When I look at this site, the first thing I see is a chemical mismatch to manage. The target, a DUF222 domain-containing protein from Actinomycetes, offers a mostly helical surface where leucine, valine, alanine and phenylalanine lie close to acids, amides, lysines and a tyrosine. A binder has to cover the greasy parts without leaving its own polar groups poorly matched at the edges. The starting binder is a 70-residue minibinder that makes its contacts through two helices. Everything here, structures and outcomes alike, is computed by a structure prediction model, and no experiment has confirmed any of it.

Target sequence: MGWFQNLFGGGRNRPPEIPALPPAPTSADILASVDAVQAQIEGRVPPAVTARVNRIAKTVDDMAPRLDRLGGGTAQAHTVVATATSYLPEAVGGYLRLPRDFADTRVINRGKTSLMILCDQLDLLGVTLDKISDAVSRADAVALVAHGQFLAEKFQTSSIALAPEAGLGSAQPQAPGTPGGLERP

Starting binder: SAEEIMRKAQEVIAKGQETLAQIRAKSKELLAAKGGNEEEIAFQLIALQLQMTEYLMQLEELSEQLAEAQ

Modelled complex:
Amino acid sequence: MGWFQNLFGGGRNRPPEIPALPPAPTSADILASVDAVQAQIEGRVPPAVTARVNRIAKTVDDMAPRLDRLGGGTAQAHTVVATATSYLPEAVGGYLRLPRDFADTRVINRGKTSLMILCDQLDLLGVTLDKISDAVSRADAVALVAHGQFLAEKFQTSSIALAPEAGLGSAQPQAPGTPGGLERP
Amino acid sequence: SAEEIMRKAQEVIAKGQETLAQIRAKSKELLAAKGGNEEEIAFQLIALQLQMTEYLMQLEELSEQLAEAQ
Repeated sequence: MGWFQNLFGGGRNRPPEIPALPPAPTSADILASVDAVQAQIEGRVPPAVTARVNRIAKTVDDMAPRLDRLGGGTAQAHTVVATATSYLPEAVGGYLRLPRDFADTRVINRGKTSLMILCDQLDLLGVTLDKISDAVSRADAVALVAHGQFLAEKFQTSSIALAPEAGLGSAQPQAPGTPGGLERP
Repeated sequence: SAEEIMRKAQEVIAKGQETLAQIRAKSKELLAAKGGNEEEIAFQLIALQLQMTEYLMQLEELSEQLAEAQ
């Protein structure tokens, strides 16, 4: 019975003013990290990047109160979501270190600029966060398992496309790395 | 260099295969749960799925780097 009260009573959508303490990640910590990325990109990125970051921020906003309501597993779940959102500043930071004209116009891989690569990464992260948020919100074990199957198939396709020799048996040769500085030059 | 990119890709693939095995085991555990700890098992599965998403993002980036290096 007590968990009903906690479920309904813990639904703050925006954090209060937070002291500068570095504790284990909370919902407020996660929301603040996304806010920091939104501030970092303001006036510095094309609208396509802003739109994608805002979509991710909305998904995190929707997810955060549900994480707080789900009970005893919340510390692990908060750590996972905080880890996922830490990919935002890494991706955006790489783009922002480049001069704007260079990043937006110079093709660096198969017809893609740094801007296009960033947008692709934000799309994958956004879609994955949306799927996980939807499954958690419904508390549907079958849907969550089905999302795992989707990720498994996407991983198989990506690993085969990237390393055909790896698909033939690359999982076995992790042991033969002689610790003799072979890869130090 | 293409060799360094391939080595990193092989590391990510190996980690992803290990995580996939954990996803499958945790999925069975979730479907067999009879209440009490269902939410905890679901959070553990979500954590593993998010880790797999990171590996997918890394594989996409490495694939594009490899194509440029060749």

Each round tries its edits on the running best, which at first is the starting binder.

So here's the deal with the Q49F/L50V variant: it is predicted to bind the target better. Both positions are in the middle of the binder's helix 2. Q49 hydrogen-bonds to the backbone of the target's L144 and packs against G148 and L151. F49 gives up that hydrogen bond but packs on L144, H147, G148 and L151. Next door, L50 sits on V80 and A84, while V50 sits on T83, A84 and Y87. My guess is that a large aromatic side chain suits the greasy part of this patch, though the two edits aren't separated. Both carry forward.

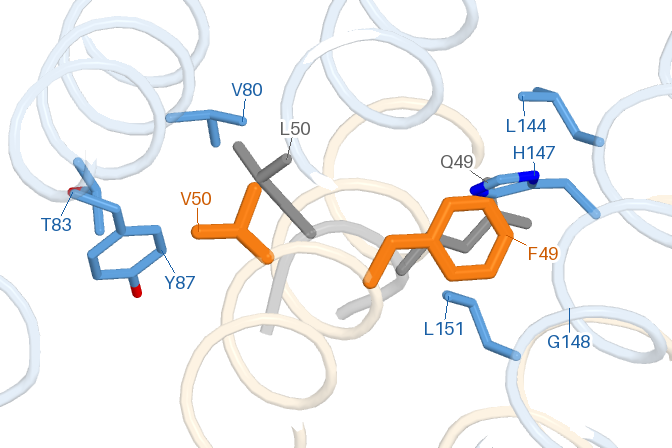
Q49F/L50V, with the old side chains in gray, the new ones in orange, and target residues V80, T83, Y87, L144, H147, G148 and L151 in blue. Throughout, dashed lines are the polar contacts of just the one model drawn; the discussion ignores those that don't recur across predictions.

Following E61S, the binder–target complex shows improved predicted binding. E61 is further along helix 2 and has no steady target contact. S61 hydrogen-bonds to the target's Q121, and the modelled pose shifts as well. A small, neutral, polar side chain plausibly suits a neutral amide neighbor, but the shift means that one bond may not be the whole story. S61 joins the running best.

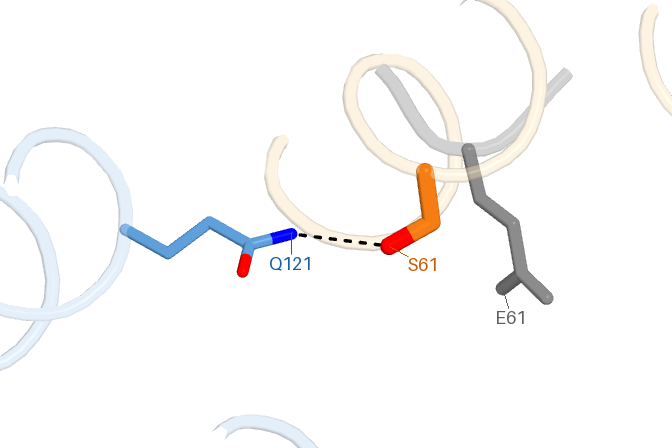
E61S beside the target's Q121.

Taken together, A69Q/Q70N may well bind the target less tightly than the running best, according to the model. These are the last two residues of the binder, at the end of helix 2 and in the loop after it. Neither touches the target steadily before or after the change. The pose shifts and S61 loses its hydrogen bond to Q121, but nothing at the edited positions explains why. The running best stays as it was.

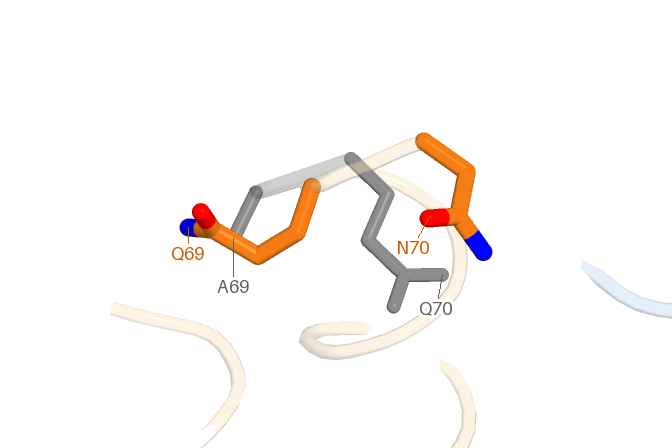
A69Q/Q70N at the end of the binder, with no target residue close enough to be drawn.

So here's the deal with the E40Q variant: it is predicted to bind the target about the same. Position 40 is near the start of helix 2, and neither the acid nor the neutral amide makes a steady target contact. Removing a charge that has no steady partner plausibly costs little. E40 stays.

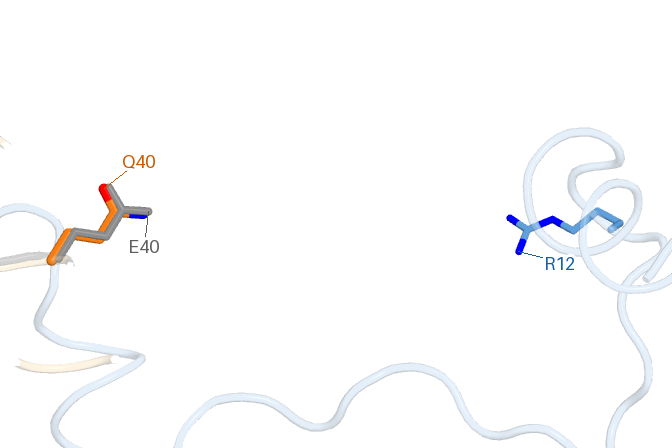
E40Q, drawn with the target's R12.

Following F43Y/I46V/V50T, the complex shows badly impaired predicted binding. All three residues are on the face of helix 2 that meets the target. F43 packs on L70, A77 and V136, whereas Y43 keeps only V136 and picks up A135. I46 covers I132, A135 and L144, but the smaller V46 reaches only I132. T50 keeps V50's packing on T83, A84 and Y87, and the backbone hydrogen bond to Y87. S61 loses Q121 again as the pose shifts. Lost greasy packing is a reasonable suspect, but the three edits can't be told apart. None is kept.

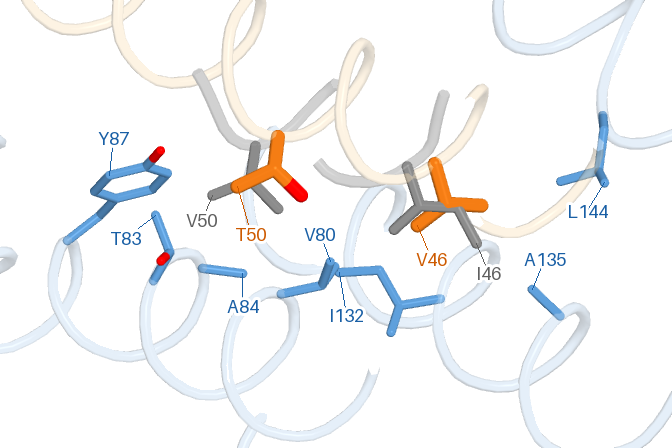
I46V and V50T, with target residues V80, T83, A84, Y87, I132, A135 and L144.

Next, Q51E/Q70N: the model expects this variant to bind about as tightly as the running best. Q51, in helix 2, only grazes the target's Y87, and E51 has no steady contact at all. Position 70 remains clear of the target. With so little contact to lose, a flat result is unsurprising, even with a shift in the pose. It also makes Q70N a less likely culprit in the earlier round with A69Q, though that isn't proof. Neither edit carries forward.

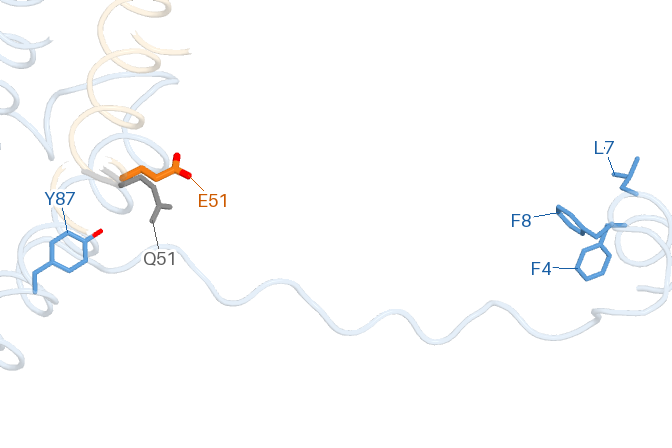
Q51E, with target residues F4, L7, F8 and Y87.

So here's the deal with the E54G/E60M/Q70N variant: it is predicted to bind the target much better. E54, in helix 2, packs on Y87 and hydrogen-bonds to it, and G54 barely reaches that tyrosine. E60, one of the acids further along, has a salt bridge with K112 and packs on I117 and Q121, but its negative charge also sits close to the target's D120. M60 packs on D120 and Q121 with no charge of its own. Relief of that repulsion is a plausible part of the gain, even with the salt bridge gone. Elsewhere, F43 gains V80, T53 gains T128 and M57 gains L125, while I13 loses S159 and F43 loses V136. No single edit can claim the credit. All three carry forward.

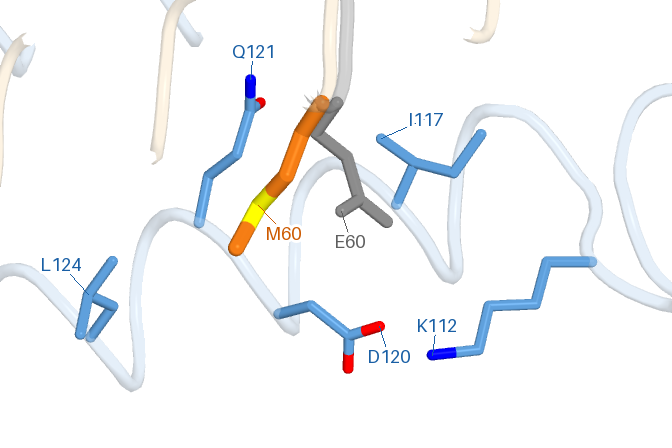
E60M, with target residues K112, I117, D120, Q121 and L124.

Following I13E/S63A, the complex shows essentially unchanged predicted binding. I13 is in helix 1, where it lightly touches F155, S159, L162 and L168. E13 packs on F155 and hydrogen-bonds to S159. S63, in helix 2, hydrogen-bonds to N109 and packs on L162, and A63 keeps only the packing. One polar contact appears as another goes, which may be why the total hardly moves. The running best is unchanged.

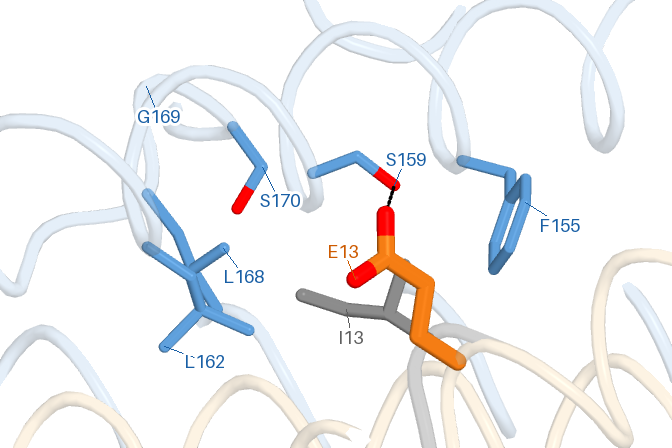
I13E, with target residues F155, S159, L162, L168, G169 and S170.

Taken alone, the M57V variant may well bind the target less tightly than the running best, on the model's prediction. M57 is in helix 2, packed on Y87, Q121 and L125, with its backbone hydrogen-bonded to Q121. V57 keeps the backbone bond and the packing on Q121, but loses Y87 and L125. This is a single edit, so the reading is fairly clean: the shorter side chain probably fills less of the space between those residues. M57 stays.

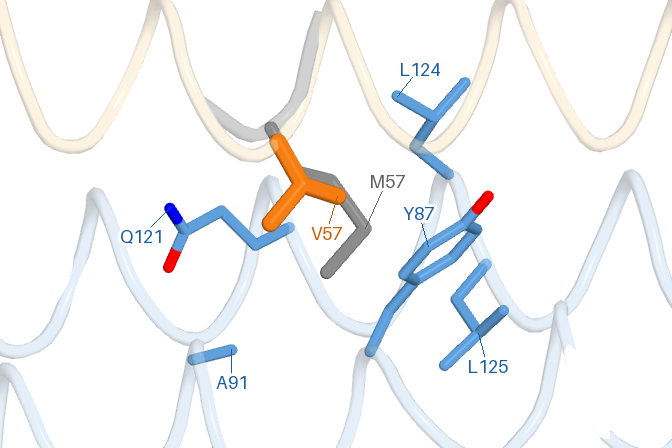
M57V, with target residues Y87, A91, Q121, L124 and L125.

So here's the deal with the I13E variant on its own: it is predicted to bind the target about the same. The light contacts of I13 with F155, S159, L162 and L168 give way to packing of E13 on S159 and A161. There is no hydrogen bond to S159 this time, so that contact isn't dependable. This looks like a loosely held edge that tolerates either a greasy or a charged side chain. I13 stays in the running best.

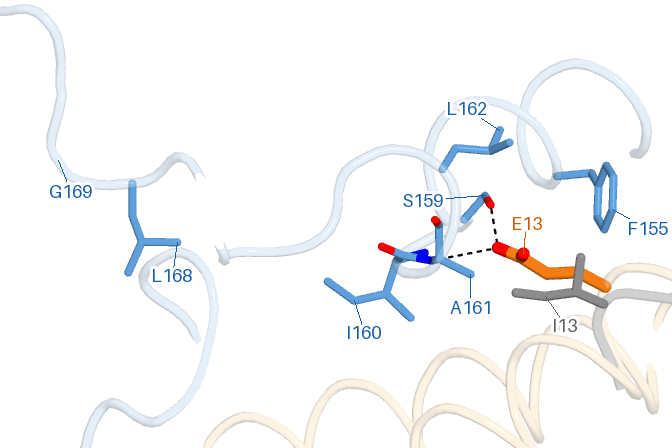
I13E on its own, with target residues F155, S159, I160, A161, L162, L168 and G169.

Following S63A, also on its own, the complex shows no real change in predicted binding. A63 gives up the hydrogen bond to N109 but still packs on L162, and I13 gains a contact with S159. The hydrogen bond seems to be worth little overall, perhaps because the packing beside it survives. S63 is kept.

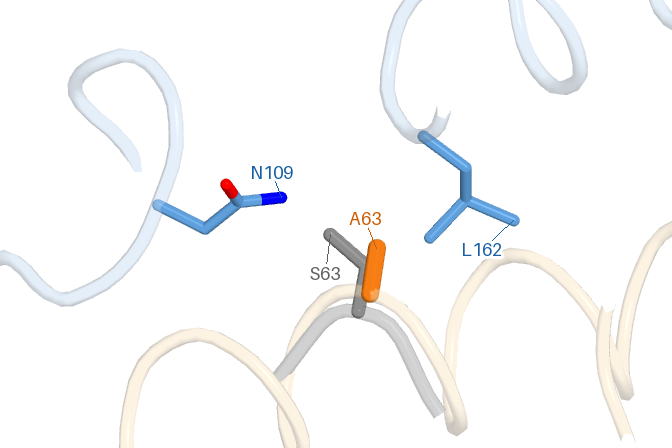
S63A on its own, with target residues N109 and L162.

Taken alone, the L66A variant may well bind the target as tightly as the running best, as far as the model can tell. L66 is toward the end of helix 2 and barely meets L162. The much smaller A66 grazes L162 and E165. A big side chain that does so little contact work is probably cheap to trim. The running best keeps L66.

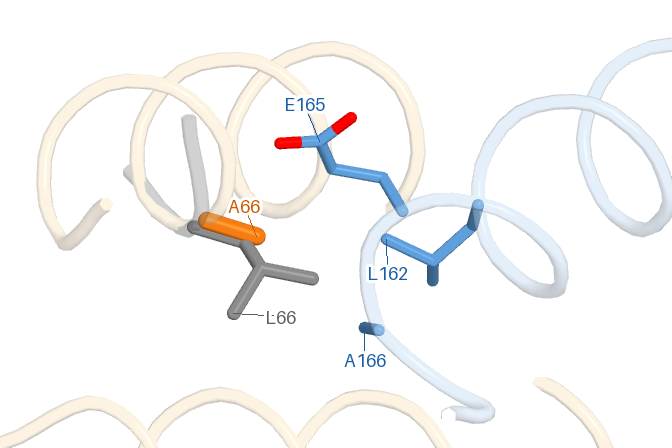
L66A, with target residues L162, E165 and A166.

So here's the deal with the L31S/F43H/E64D variant: it is predicted to bind the target far worse. In the running best, L31 of helix 1 packs on V145, and F43 of helix 2 covers Q76, A77 and V80. E64, also in helix 2, packs on I108, S114 and I117 and hydrogen-bonds to S114. The model can't place the variant reliably, so its new contacts can't be read. Putting polar side chains where L31 and F43 meet greasy residues is a likely problem, but the round doesn't separate the edits. All three are dropped.

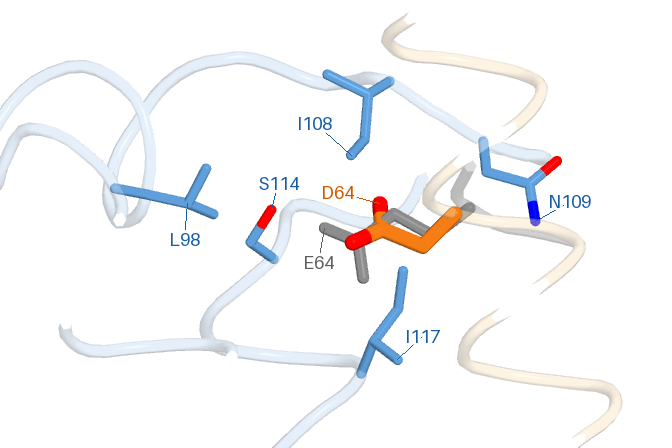
E64D, with the variant laid onto the earlier design's pose, and target residues L98, I108, N109, S114 and I117.

Following G16A/A47S/F49L, the complex shows roughly unchanged predicted binding. A16, in helix 1, packs on F155, which G16 only grazes. Position 47, in helix 2, barely touches V80 either way. L49 keeps H147 and L151 but drops F49's contacts with L144 and G148. Meanwhile V50 gains I132 and L56 gains L151. Small gains may be offsetting the loss at 49, so this doesn't show that leucine is as good there by itself. The running best holds.

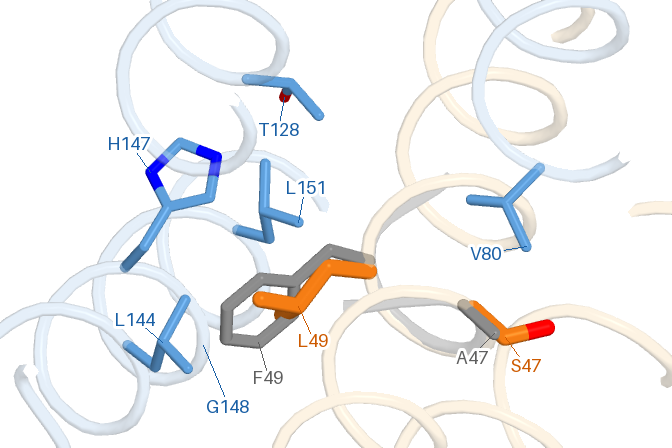
A47S and F49L, with target residues V80, T128, L144, H147, G148 and L151.

Last, F49M/M60L/S61E: the model expects this variant to bind less tightly than the running best. M49 touches the same four residues as F49, and L60 still packs on D120 and Q121. E61, however, loses the hydrogen bond to Q121 and only brushes it. I13, L20 and I23 of helix 1 gain contacts, while L59 loses L162 and A67 loses N109. The returned acid at 61 is a fair suspect, though the other two edits could contribute. None is kept.

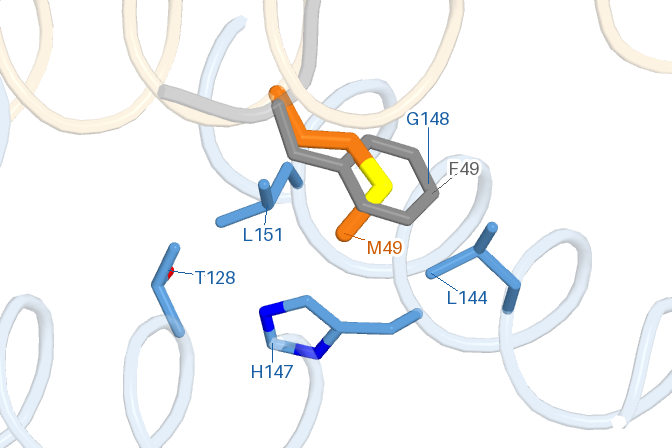
F49M, with target residues T128, L144, H147, G148 and L151.

So the overall best is the starting binder plus Q49F/L50V/E61S/E54G/E60M/Q70N, predicted to bind far better than the start.

Final binder: SAEEIMRKAQEVIAKGQETLAQIRAKSKELLAAKGGNEEEIAFQLIALFVQMTGYLMQLMSLSEQLAEAN

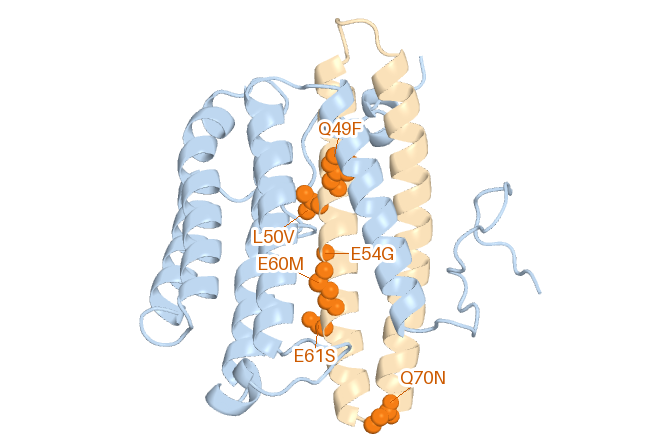
The whole final complex, with the target in pale blue, the binder in pale orange, and the side chains that differ from the start as orange spheres.

What does this target want from a binder? The predictions favor a greasy stripe along helix 2. Position 43 is best left as phenylalanine over Q76, A77 and V80, since tyrosine and histidine both appear only in rounds that do far worse, though never alone. Keep isoleucine at 46, by I132, A135 and L144, and valine at 50, by V80, T83, A84 and Y87, with the same caution. Position 49 wants a sizeable nonpolar side chain over L144, H147, G148 and L151. Phenylalanine is the one in the best design, but leucine isn't ruled out. M57 has the clearest support, because shortening it alone hurts.

Near D120 and Q121, the predictions lean away from extra negative charge: neutral methionine at 60 and small, polar serine at 61. The evidence is firmer for serine, which helps as a single edit. On helix 1, keep L31 against V145. E64, beside S114, is also safer left alone, though neither has been tested by itself.

Positions 13, 40, 63 and 66 look forgiving, so they are sensible places to change for other reasons. Be wary of A69Q, even though the contacts don't say why. Above all, avoid putting polar groups into the greasy stripe, and don't count on a single hydrogen bond to carry the interface.